# Single-residue swaps in a nanobody against a Helicobacter RecJ OB domain-containing protein

The target was a RecJ OB domain-containing protein from Helicobacter, possibly a single domain of it.

Target sequence: MLFKAQSLEVFFSPEFLELYAKGEPYGVGNPTPLFEVCAPLKSWRFLGRTGQHIELILEDHTALLVCKWWFCPPKHHIHFCPPNSLCLVGEFDPFDKELKCLEIKL

Starting nanobody, numbered sequentially like the target: QVQLQESGGGLVQAGGSLRLSCAASGNTFNIDPMGWYRQAPGKEREFVAGISRSGGANYADSVKGRFTISRDNAKNTVYLQMNSLKPEDTAVYYCAVVQLVGGSSSNYNEYWGQGTQVTVSS

Structure prediction before any mutation:
């Protein structure tokens, strides 16, 4: 199921965090929800010894959201142009309150 | 320390299928993303597919629709089902994992396997 976030602050609200936690554990038979997040890109950098991972920081008028894209396909790097907006799809990491990116909507 | 062992490579005719496996052993706590890369002779290593602990998967465009990544968290094993193989899929395939220190994405270790050869004849 894909949910569209209206603003970045949603991921930090007690209401969202409570609802997300009630859906745990996620796995077979209870798939992890996916979130679509569209916001300006503040900055990005390579992670990993050979740059195979990406950290993106999105920022709107409400909050900052750190996004990790483990094993990011290099073809996507051309789209990481601050301050342009990106639309990312991913899973929510409640431990760090970050997006785990899976895809980019172009 | 995490050790990765790939298996399942080999020689196959175009249009055929292979299934790769990669088992992680040792200190396997907090392995989250697992993935596959490949490197053909004279080319840069390229991303093939990745999968999160919860099962969220992503793929390189060149393999989307033909390859399927999956994982068995109880066995700390990631699989790559490769269908409709083409000669351009010929490469050494490497397993890679990220281990989150204390469960945090802000501090992590990376591990790579030794690779398994896949050869697709025309």
């Amino acid at each position: 199921m894909l949910f569209k976030a209206q603003s970045l602050e949603v991921f930090f609200s007690p209401e969202f965090l409570e609802l997300y936690a009630k859906g745990e554990p996620y796995g077979v038979g209870n798939p992890t929800p996916l979130f679509e997040v569209c916001a300006p890109l503040k900055s990005w950098r390579f992670l990993g010894r050979t740059g195979q991972h990406i950290e993106l920081i999105l920022e709107d008028h409400t909050a900052l959201l750190v996004c990790k894209w483990w094993f990011c396909p290099p073809k996507h790097h051309i789209h990481f142009c601050p301050p342009n907006s990106l639309c990312l799809v991913g899973e929510f990491d409640p431990f760090d309150k970050e997006l785990k990116c899976l895809e980019i909507k172009l | 320390q995490v050790q990765l062992q790939e298996s399942g490579g080999g020689l196959v005719q175009a249009g055929g299928s292979l299934r790769l496996s990669c088992a992680a052993s040792g200190n396997t706590f907090n392995i989250d993303p697992m993935g596959w890369y490949r490197q053909a002779p004279g080319k840069e290593r390229e991303f093939v597919a990745g999968i999160s602990r919860s099962g969220g998967a992503n793929y390189a465009d060149s393999v989307k629709g033909r390859f399927t990544i999956s994982r068995d968290n109880a066995k700390n094993t990631v699989y790559l089902q490769m269908n409709s193989l083409k000669p351009e899929d010929t490469a050494v395939y490497y397993c890679a994992v990220v281990q989150l220190v204390g469960g945090s994405s802000s501090n992590y270790n990376e591990y790579w396997g030794q690779g398994t050869q896949v050869t697709v004849s025309s």

All structures and binding outcomes described here were computed, and none was measured experimentally.

## Step 1: p.Ser105Glu

Predicted binding to the target was reduced after p.Ser105Glu, in the binder's CDR3. The serine side chain had hydrogen-bonded to target Lys68, Asp96 and Glu98. Glutamate kept only the backbone bonds to Lys68 and Asp96. It packed against target Asp93 and Lys100 and formed a salt bridge with the latter, but its negative charge lay close to Asp93 and Glu98. Repulsion and the lost hydrogen bonds probably outweighed the gains, and the starting design remained the current lead.

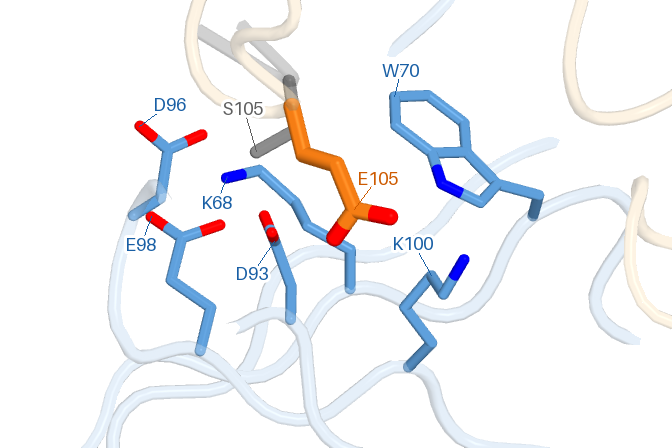
The p.Ser105Glu swap, with the old side chain in gray, the new one in orange and target Lys68, Asp93, Asp96, Glu98 and Lys100 in blue. In every panel, a dashed line is a polar contact in that particular model; the description keeps to bonds found in a majority of the models.

## Step 2: p.Ser52Gly

The p.Ser52Gly variant was predicted to associate about as readily as the current lead. In CDR2, serine had hydrogen-bonded to Glu91 on a target strand, whereas glycine made no steady contact. The backbone bond from binder Gly56 to Glu91 also disappeared. These bonds seemed dispensable, perhaps because binder Ser54 still engaged the same carboxylate. The swap was not kept.

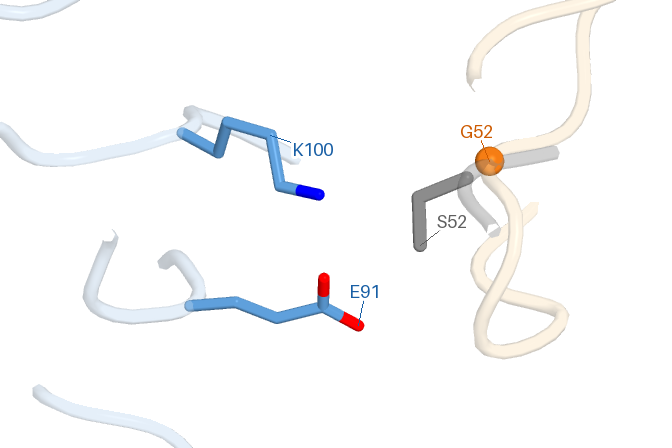
The p.Ser52Gly swap beside target Glu91 and Lys100.

## Step 3: p.Met34Tyr

Under p.Met34Tyr, the computed affinity hardly moved. Both methionine and tyrosine at this CDR1 position only grazed target Phe71. Elsewhere, binder Trp112 came to rest against target Gln52, while binder Gly56 lost its bond to Glu91 and binder Glu110 its packing on Gly48. The ring offered no evident advantage, and methionine stayed.

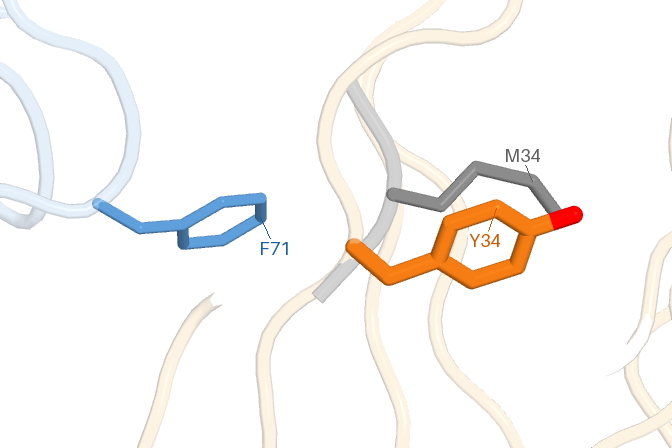
The p.Met34Tyr swap near target Phe71.

## Step 4: p.Glu110Lys

In the p.Glu110Lys variant, the binder's predicted hold on the target was far weaker. This CDR3 glutamate had packed on target Gly48 and hydrogen-bonded to Gln52, His53 and the backbone of Arg49. With lysine, the complex could not be modelled reliably, so its contacts were unknown. Replacing a hydrogen-bond acceptor with a positively charged donor plausibly dismantled this polar anchor. The swap was discarded.

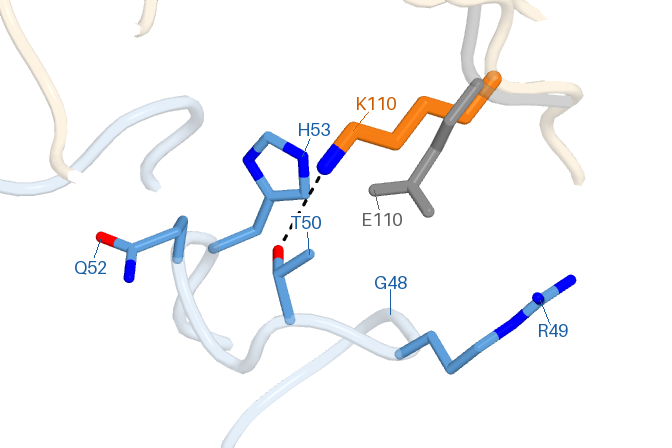
The p.Glu110Lys swap with target Gly48, Arg49, Thr50, Gln52 and His53.

## Step 5: p.Tyr108Ala

Modelled binding was reduced after p.Tyr108Ala. The CDR3 tyrosine had packed on target Trp70 and hydrogen-bonded to the Gly48 backbone, but alanine merely brushed Leu47, and the binder shifted on the target.

In the new pose, binder Val98 and Leu100 gained packing on target His53 and Trp70, respectively. However, binder Phe47 left Pro73, binder Ser52 and Gly56 lost their bonds to Glu91, and binder Asp32 approached the like-charged Asp93. The large side chain appeared to help seat the whole nanobody, and it was retained.

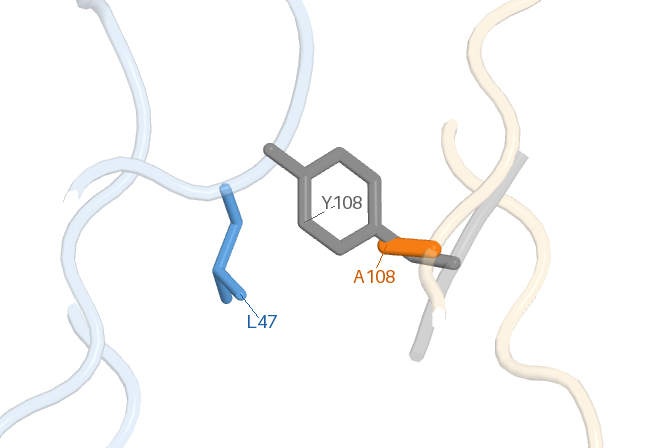
The p.Tyr108Ala swap near target Leu47, with the old binder laid onto the new pose.

## Step 6: p.Ser105Ala

The p.Ser105Ala variant was expected to associate less readily than the current lead. Alanine preserved the backbone bonds to target Lys68 and Asp96 but lacked the hydroxyl that had bonded to those residues and Glu98. Binder Ser104 also lost its bond to Asp96, and other contacts rearranged, including a new bond from binder Ser106 to Lys68. Because alanine added neither charge nor bulk, the result suggested that the hydroxyl itself mattered. Serine stayed.

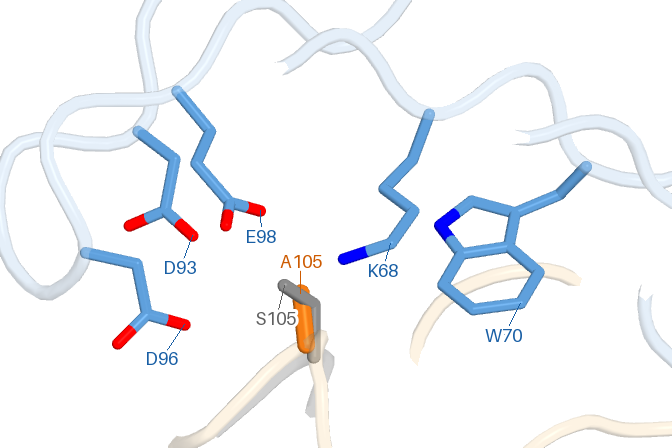
The p.Ser105Ala swap among target Lys68, Asp93, Asp96 and Glu98.

## Step 7: p.Asn58Thr

Under p.Asn58Thr, the predicted affinity moved upward. In CDR2, asparagine had lightly touched target Trp69, Phe71 and Leu102, and threonine only skimmed Leu102. The contacts did not explain the gain, although a less polar side chain may have suited these hydrophobic neighbors. This variant became the current lead.

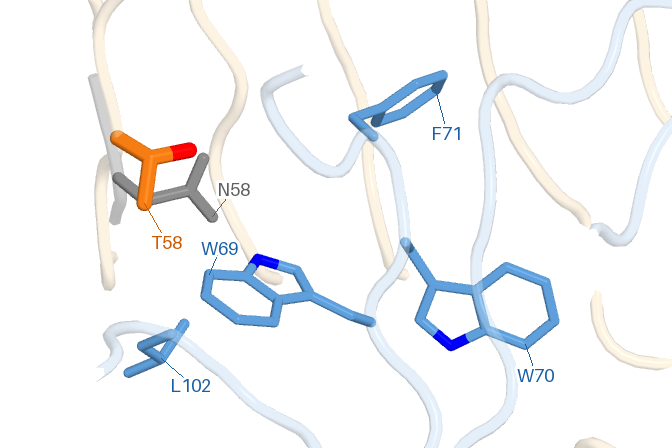
The p.Asn58Thr swap near target Trp69, Phe71 and Leu102.

## Step 8: p.Tyr108Phe

In the p.Tyr108Phe variant, the binder's modelled hold was essentially unchanged. Phenylalanine gave up the hydrogen bond to the target's Gly48 backbone but packed on Leu47, Gly48 and Trp70. At target Gln52, binder Trp112 gained packing and binder Glu110 lost a hydrogen bond. Set beside the alanine result, this suggested that the ring mattered more than its hydroxyl. The swap was not adopted.

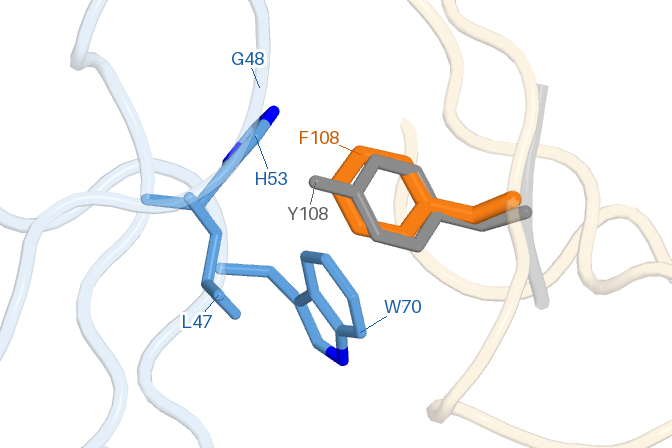
The p.Tyr108Phe swap with target Leu47, Gly48, His53 and Trp70.

## Step 9: p.Ser52Thr

Predicted binding improved after p.Ser52Thr. Threonine kept serine's hydrogen bond to target Glu91 and added packing against Glu91 and Lys100. Since glycine had been tolerated here, the benefit probably came from the extra methyl group meeting the aliphatic parts of those side chains. The swap joined Thr58 in the current lead.

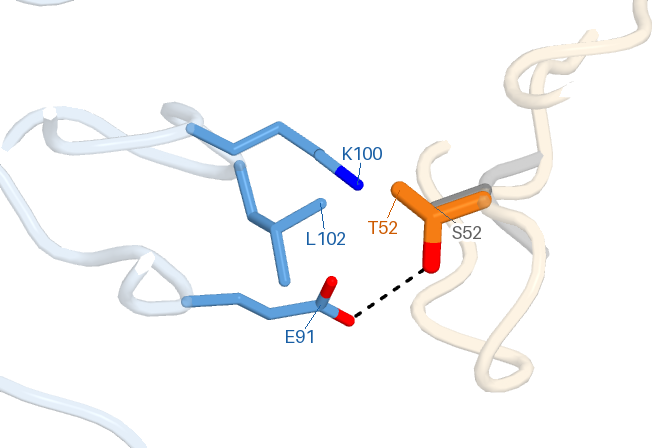
The p.Ser52Thr swap beside target Glu91, Lys100 and Leu102.

## Step 10: p.Ser105Glu

Made this time with Thr52 and Thr58 present, the p.Ser105Glu variant was predicted to associate far less readily than the current lead. Glutamate again replaced serine's side-chain bonds with a salt bridge to target Lys100, and it also hydrogen-bonded to Trp70. It still sat close to the acidic Asp93 and Glu98, and binder Thr52 lost its packing on Glu91. Disturbing that recently gained contact may have deepened the penalty. The swap was rejected.

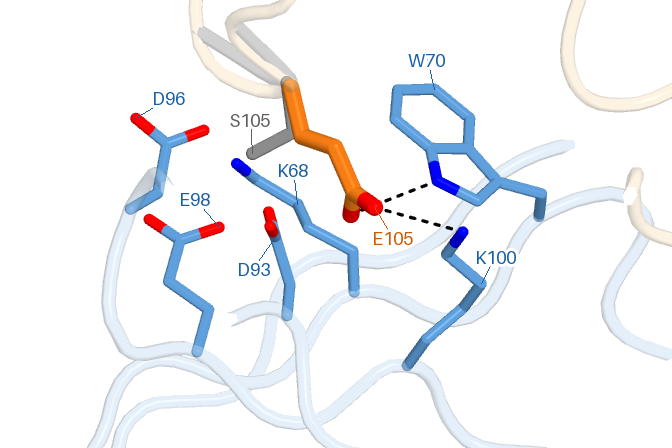
The p.Ser105Glu swap among target Lys68, Trp70, Asp93, Asp96, Glu98 and Lys100.

## Step 11: p.Met34Leu

Under p.Met34Leu, the computed affinity moved sharply downward. Leucine, like methionine, made only marginal contact with target Phe71, so the contacts did not account for the loss. An effect within the nanobody was possible, though bulk alone was an unlikely cause because tyrosine had been tolerated. Methionine was kept.

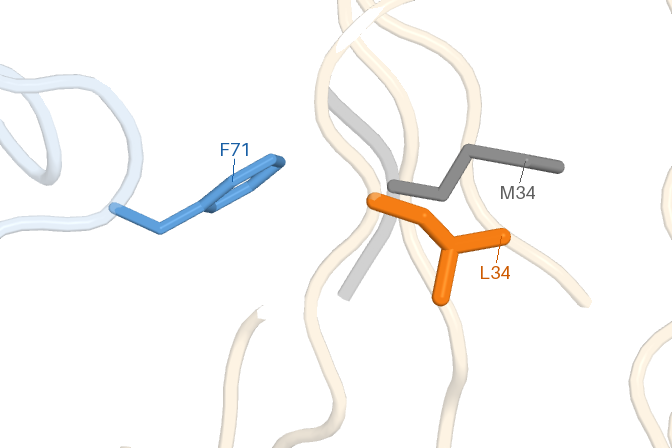
The p.Met34Leu swap near target Phe71.

## Step 12: p.Pro33Thr

In the p.Pro33Thr variant, the binder's predicted hold was stronger. Both residues packed from CDR1 onto Trp70 and Phe71 in a target loop. The differences lay in CDR3, where binder Leu100 gained packing on Trp70, while Glu110 lost its contacts with target Gly48 and the Arg49 backbone. Removing proline's backbone constraint may have let the binder's loops settle better around the tryptophan. Thr33 was carried forward with Thr52 and Thr58.

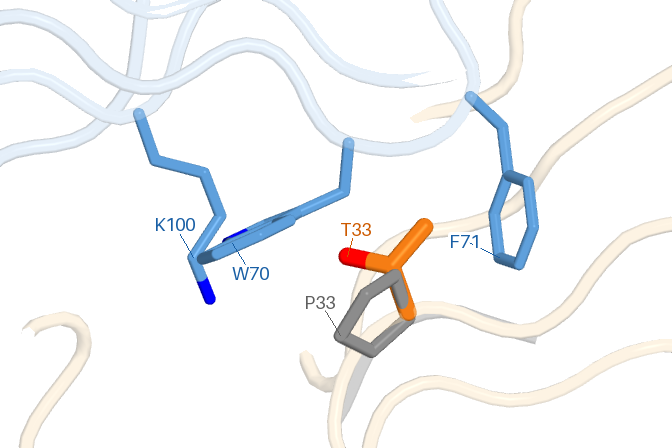
The p.Pro33Thr swap with target Trp70, Phe71 and Lys100.

## Step 13: p.Ser106Glu

Modelled binding was about the same after p.Ser106Glu. This CDR3 serine had made little contact with target Lys68 and Asp96. Glutamate formed a salt bridge with Lys68 but also came near target Glu55 and Glu98, so attraction and repulsion may have cancelled. The swap was set aside.

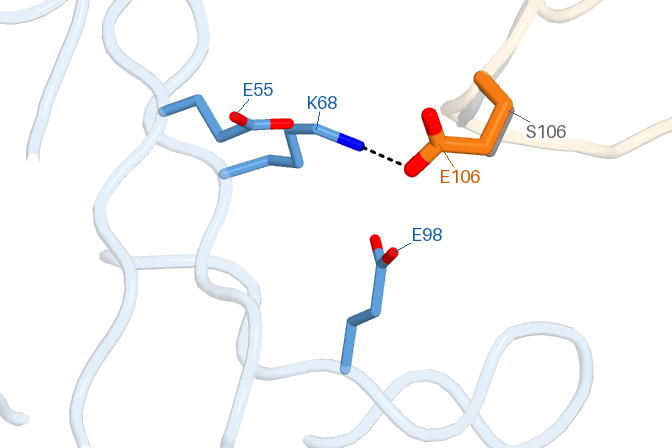
The p.Ser106Glu swap among target Glu55, Lys68 and Glu98.

## Step 14: p.Tyr108Phe

With Thr33 and Thr52 now in place, the p.Tyr108Phe variant was again expected to associate about as readily as the current lead. The ring packed on target Leu47, Gly48, His53 and Trp70, without tyrosine's bond to the Gly48 backbone. Binder Tyr37 and Glu110 gained hydrogen bonds to target Gln52 and Thr50, respectively. Either aromatic residue appeared adequate, and tyrosine remained.

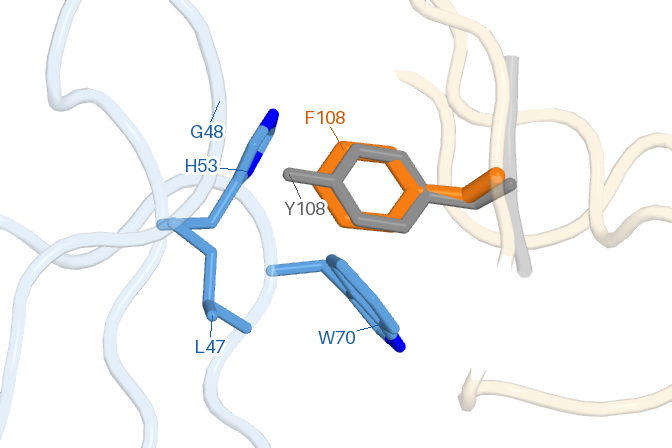
The p.Tyr108Phe swap beside target Leu47, Gly48, His53 and Trp70.

## Step 15: p.Thr58Tyr

Under p.Thr58Tyr, the predicted affinity rose. In the current lead, threonine had come to pack on target Pro73 and hydrogen-bond to the Leu102 backbone. Tyrosine packed across Trp69, Pro73 and Leu102 and bonded to the Trp70 backbone instead. Its ring probably covered this hydrophobic patch more fully while still providing a polar link. Tyr58 entered the current lead.

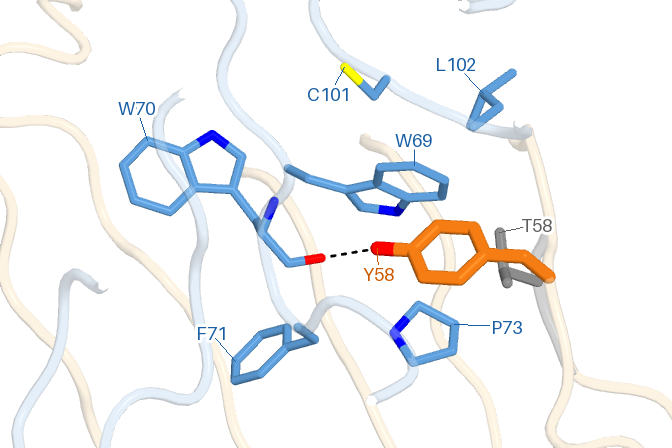
The p.Thr58Tyr swap with target Trp69, Trp70, Pro73 and Leu102.

## Step 16: p.Tyr58Asn

In the p.Tyr58Asn variant, which restored the starting residue, the binder's computed hold was weaker. Asparagine packed only on target Pro73, losing Trp69, Leu102 and the bond to the Trp70 backbone. This agreed with the earlier swaps here and pointed to a preference for more nonpolar surface. Tyrosine was retained.

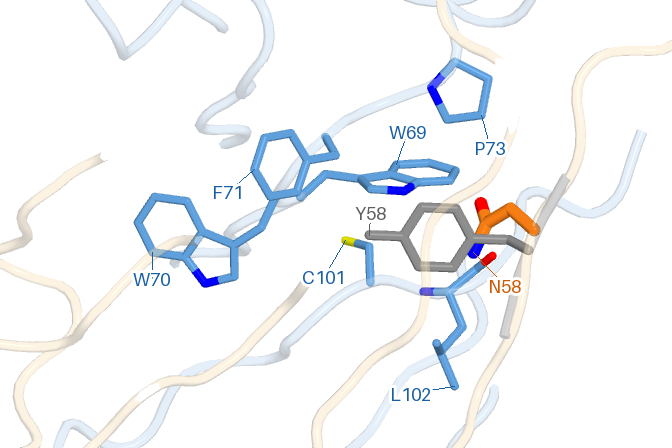
The p.Tyr58Asn swap near target Trp69, Trp70, Pro73 and Leu102.

## Step 17: p.Thr33Pro

Predicted binding was reduced after p.Thr33Pro, another return to a starting residue. Proline packed on target Trp70 and Phe71 as threonine had. Binder Gly56 regained its bond to Glu91, and binder Glu110 its contacts with Gly48 and the Arg49 backbone. These gains did not explain the decline, which was consistent with an effect of proline on loop shape. Threonine stayed.

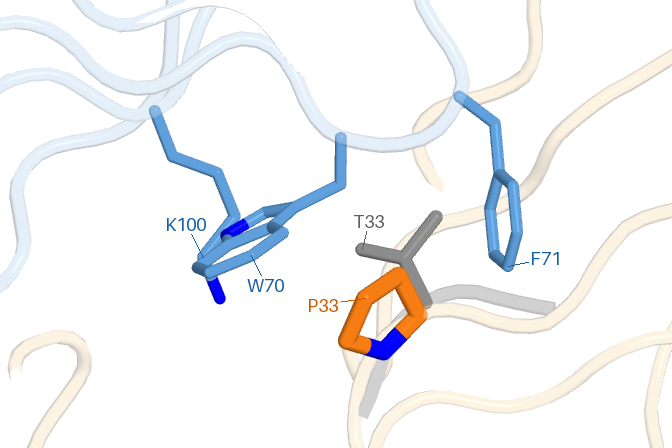
The p.Thr33Pro swap with target Trp70, Phe71 and Lys100.

## The final design

The best design combined p.Pro33Thr, p.Ser52Thr and p.Asn58Tyr, the last reached by way of threonine. It was predicted to bind far better than the starting nanobody, and its interface was modelled with confidence.

Final sequence: QVQLQESGGGLVQAGGSLRLSCAASGNTFNIDTMGWYRQAPGKEREFVAGITRSGGAYYADSVKGRFTISRDNAKNTVYLQMNSLKPEDTAVYYCAVVQLVGGSSSNYNEYWGQGTQVTVSS

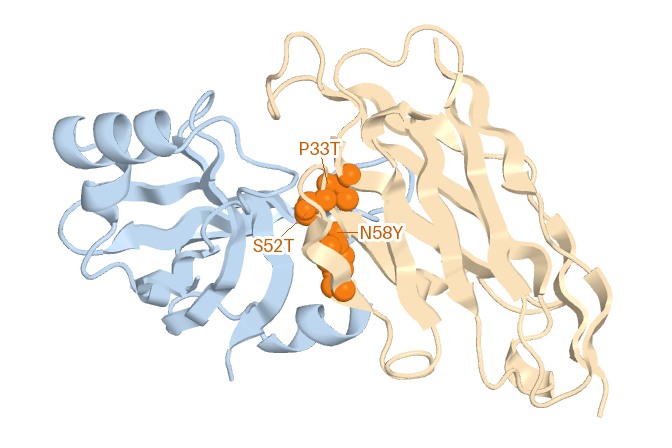
The final complex, with the target in pale blue, the binder in pale orange and the side chains that differ from the start as orange spheres.

## What the predictions favored against this target

The modelled interface centered on target Trp70 and Phe71, covered by binder Thr33, Tyr37, Phe47, Ala96, Val98, Leu100 and Tyr108. The predictions favored threonine over proline at binder position 33 and an aromatic ring at 108. At 58 they favored tyrosine, which reached the adjoining Trp69, Pro73 and Leu102.

Around that center, they favored serine at binder position 105 for target Lys68, Asp96 and Glu98, threonine at 52 for Glu91 and Lys100, and glutamate at 110 for Gln52 and His53. Salt bridges from binder Asp32 to target Lys100 and from binder Asp61 to target Lys75 were also present, though neither position was varied.

The choices to avoid, by these predictions, were lysine at binder position 110, alanine at 108, glutamate or alanine at 105, asparagine at 58 and, for unclear reasons, leucine at 34. A new salt bridge brought no predicted benefit where it also placed a binder carboxylate beside the target's acidic residues.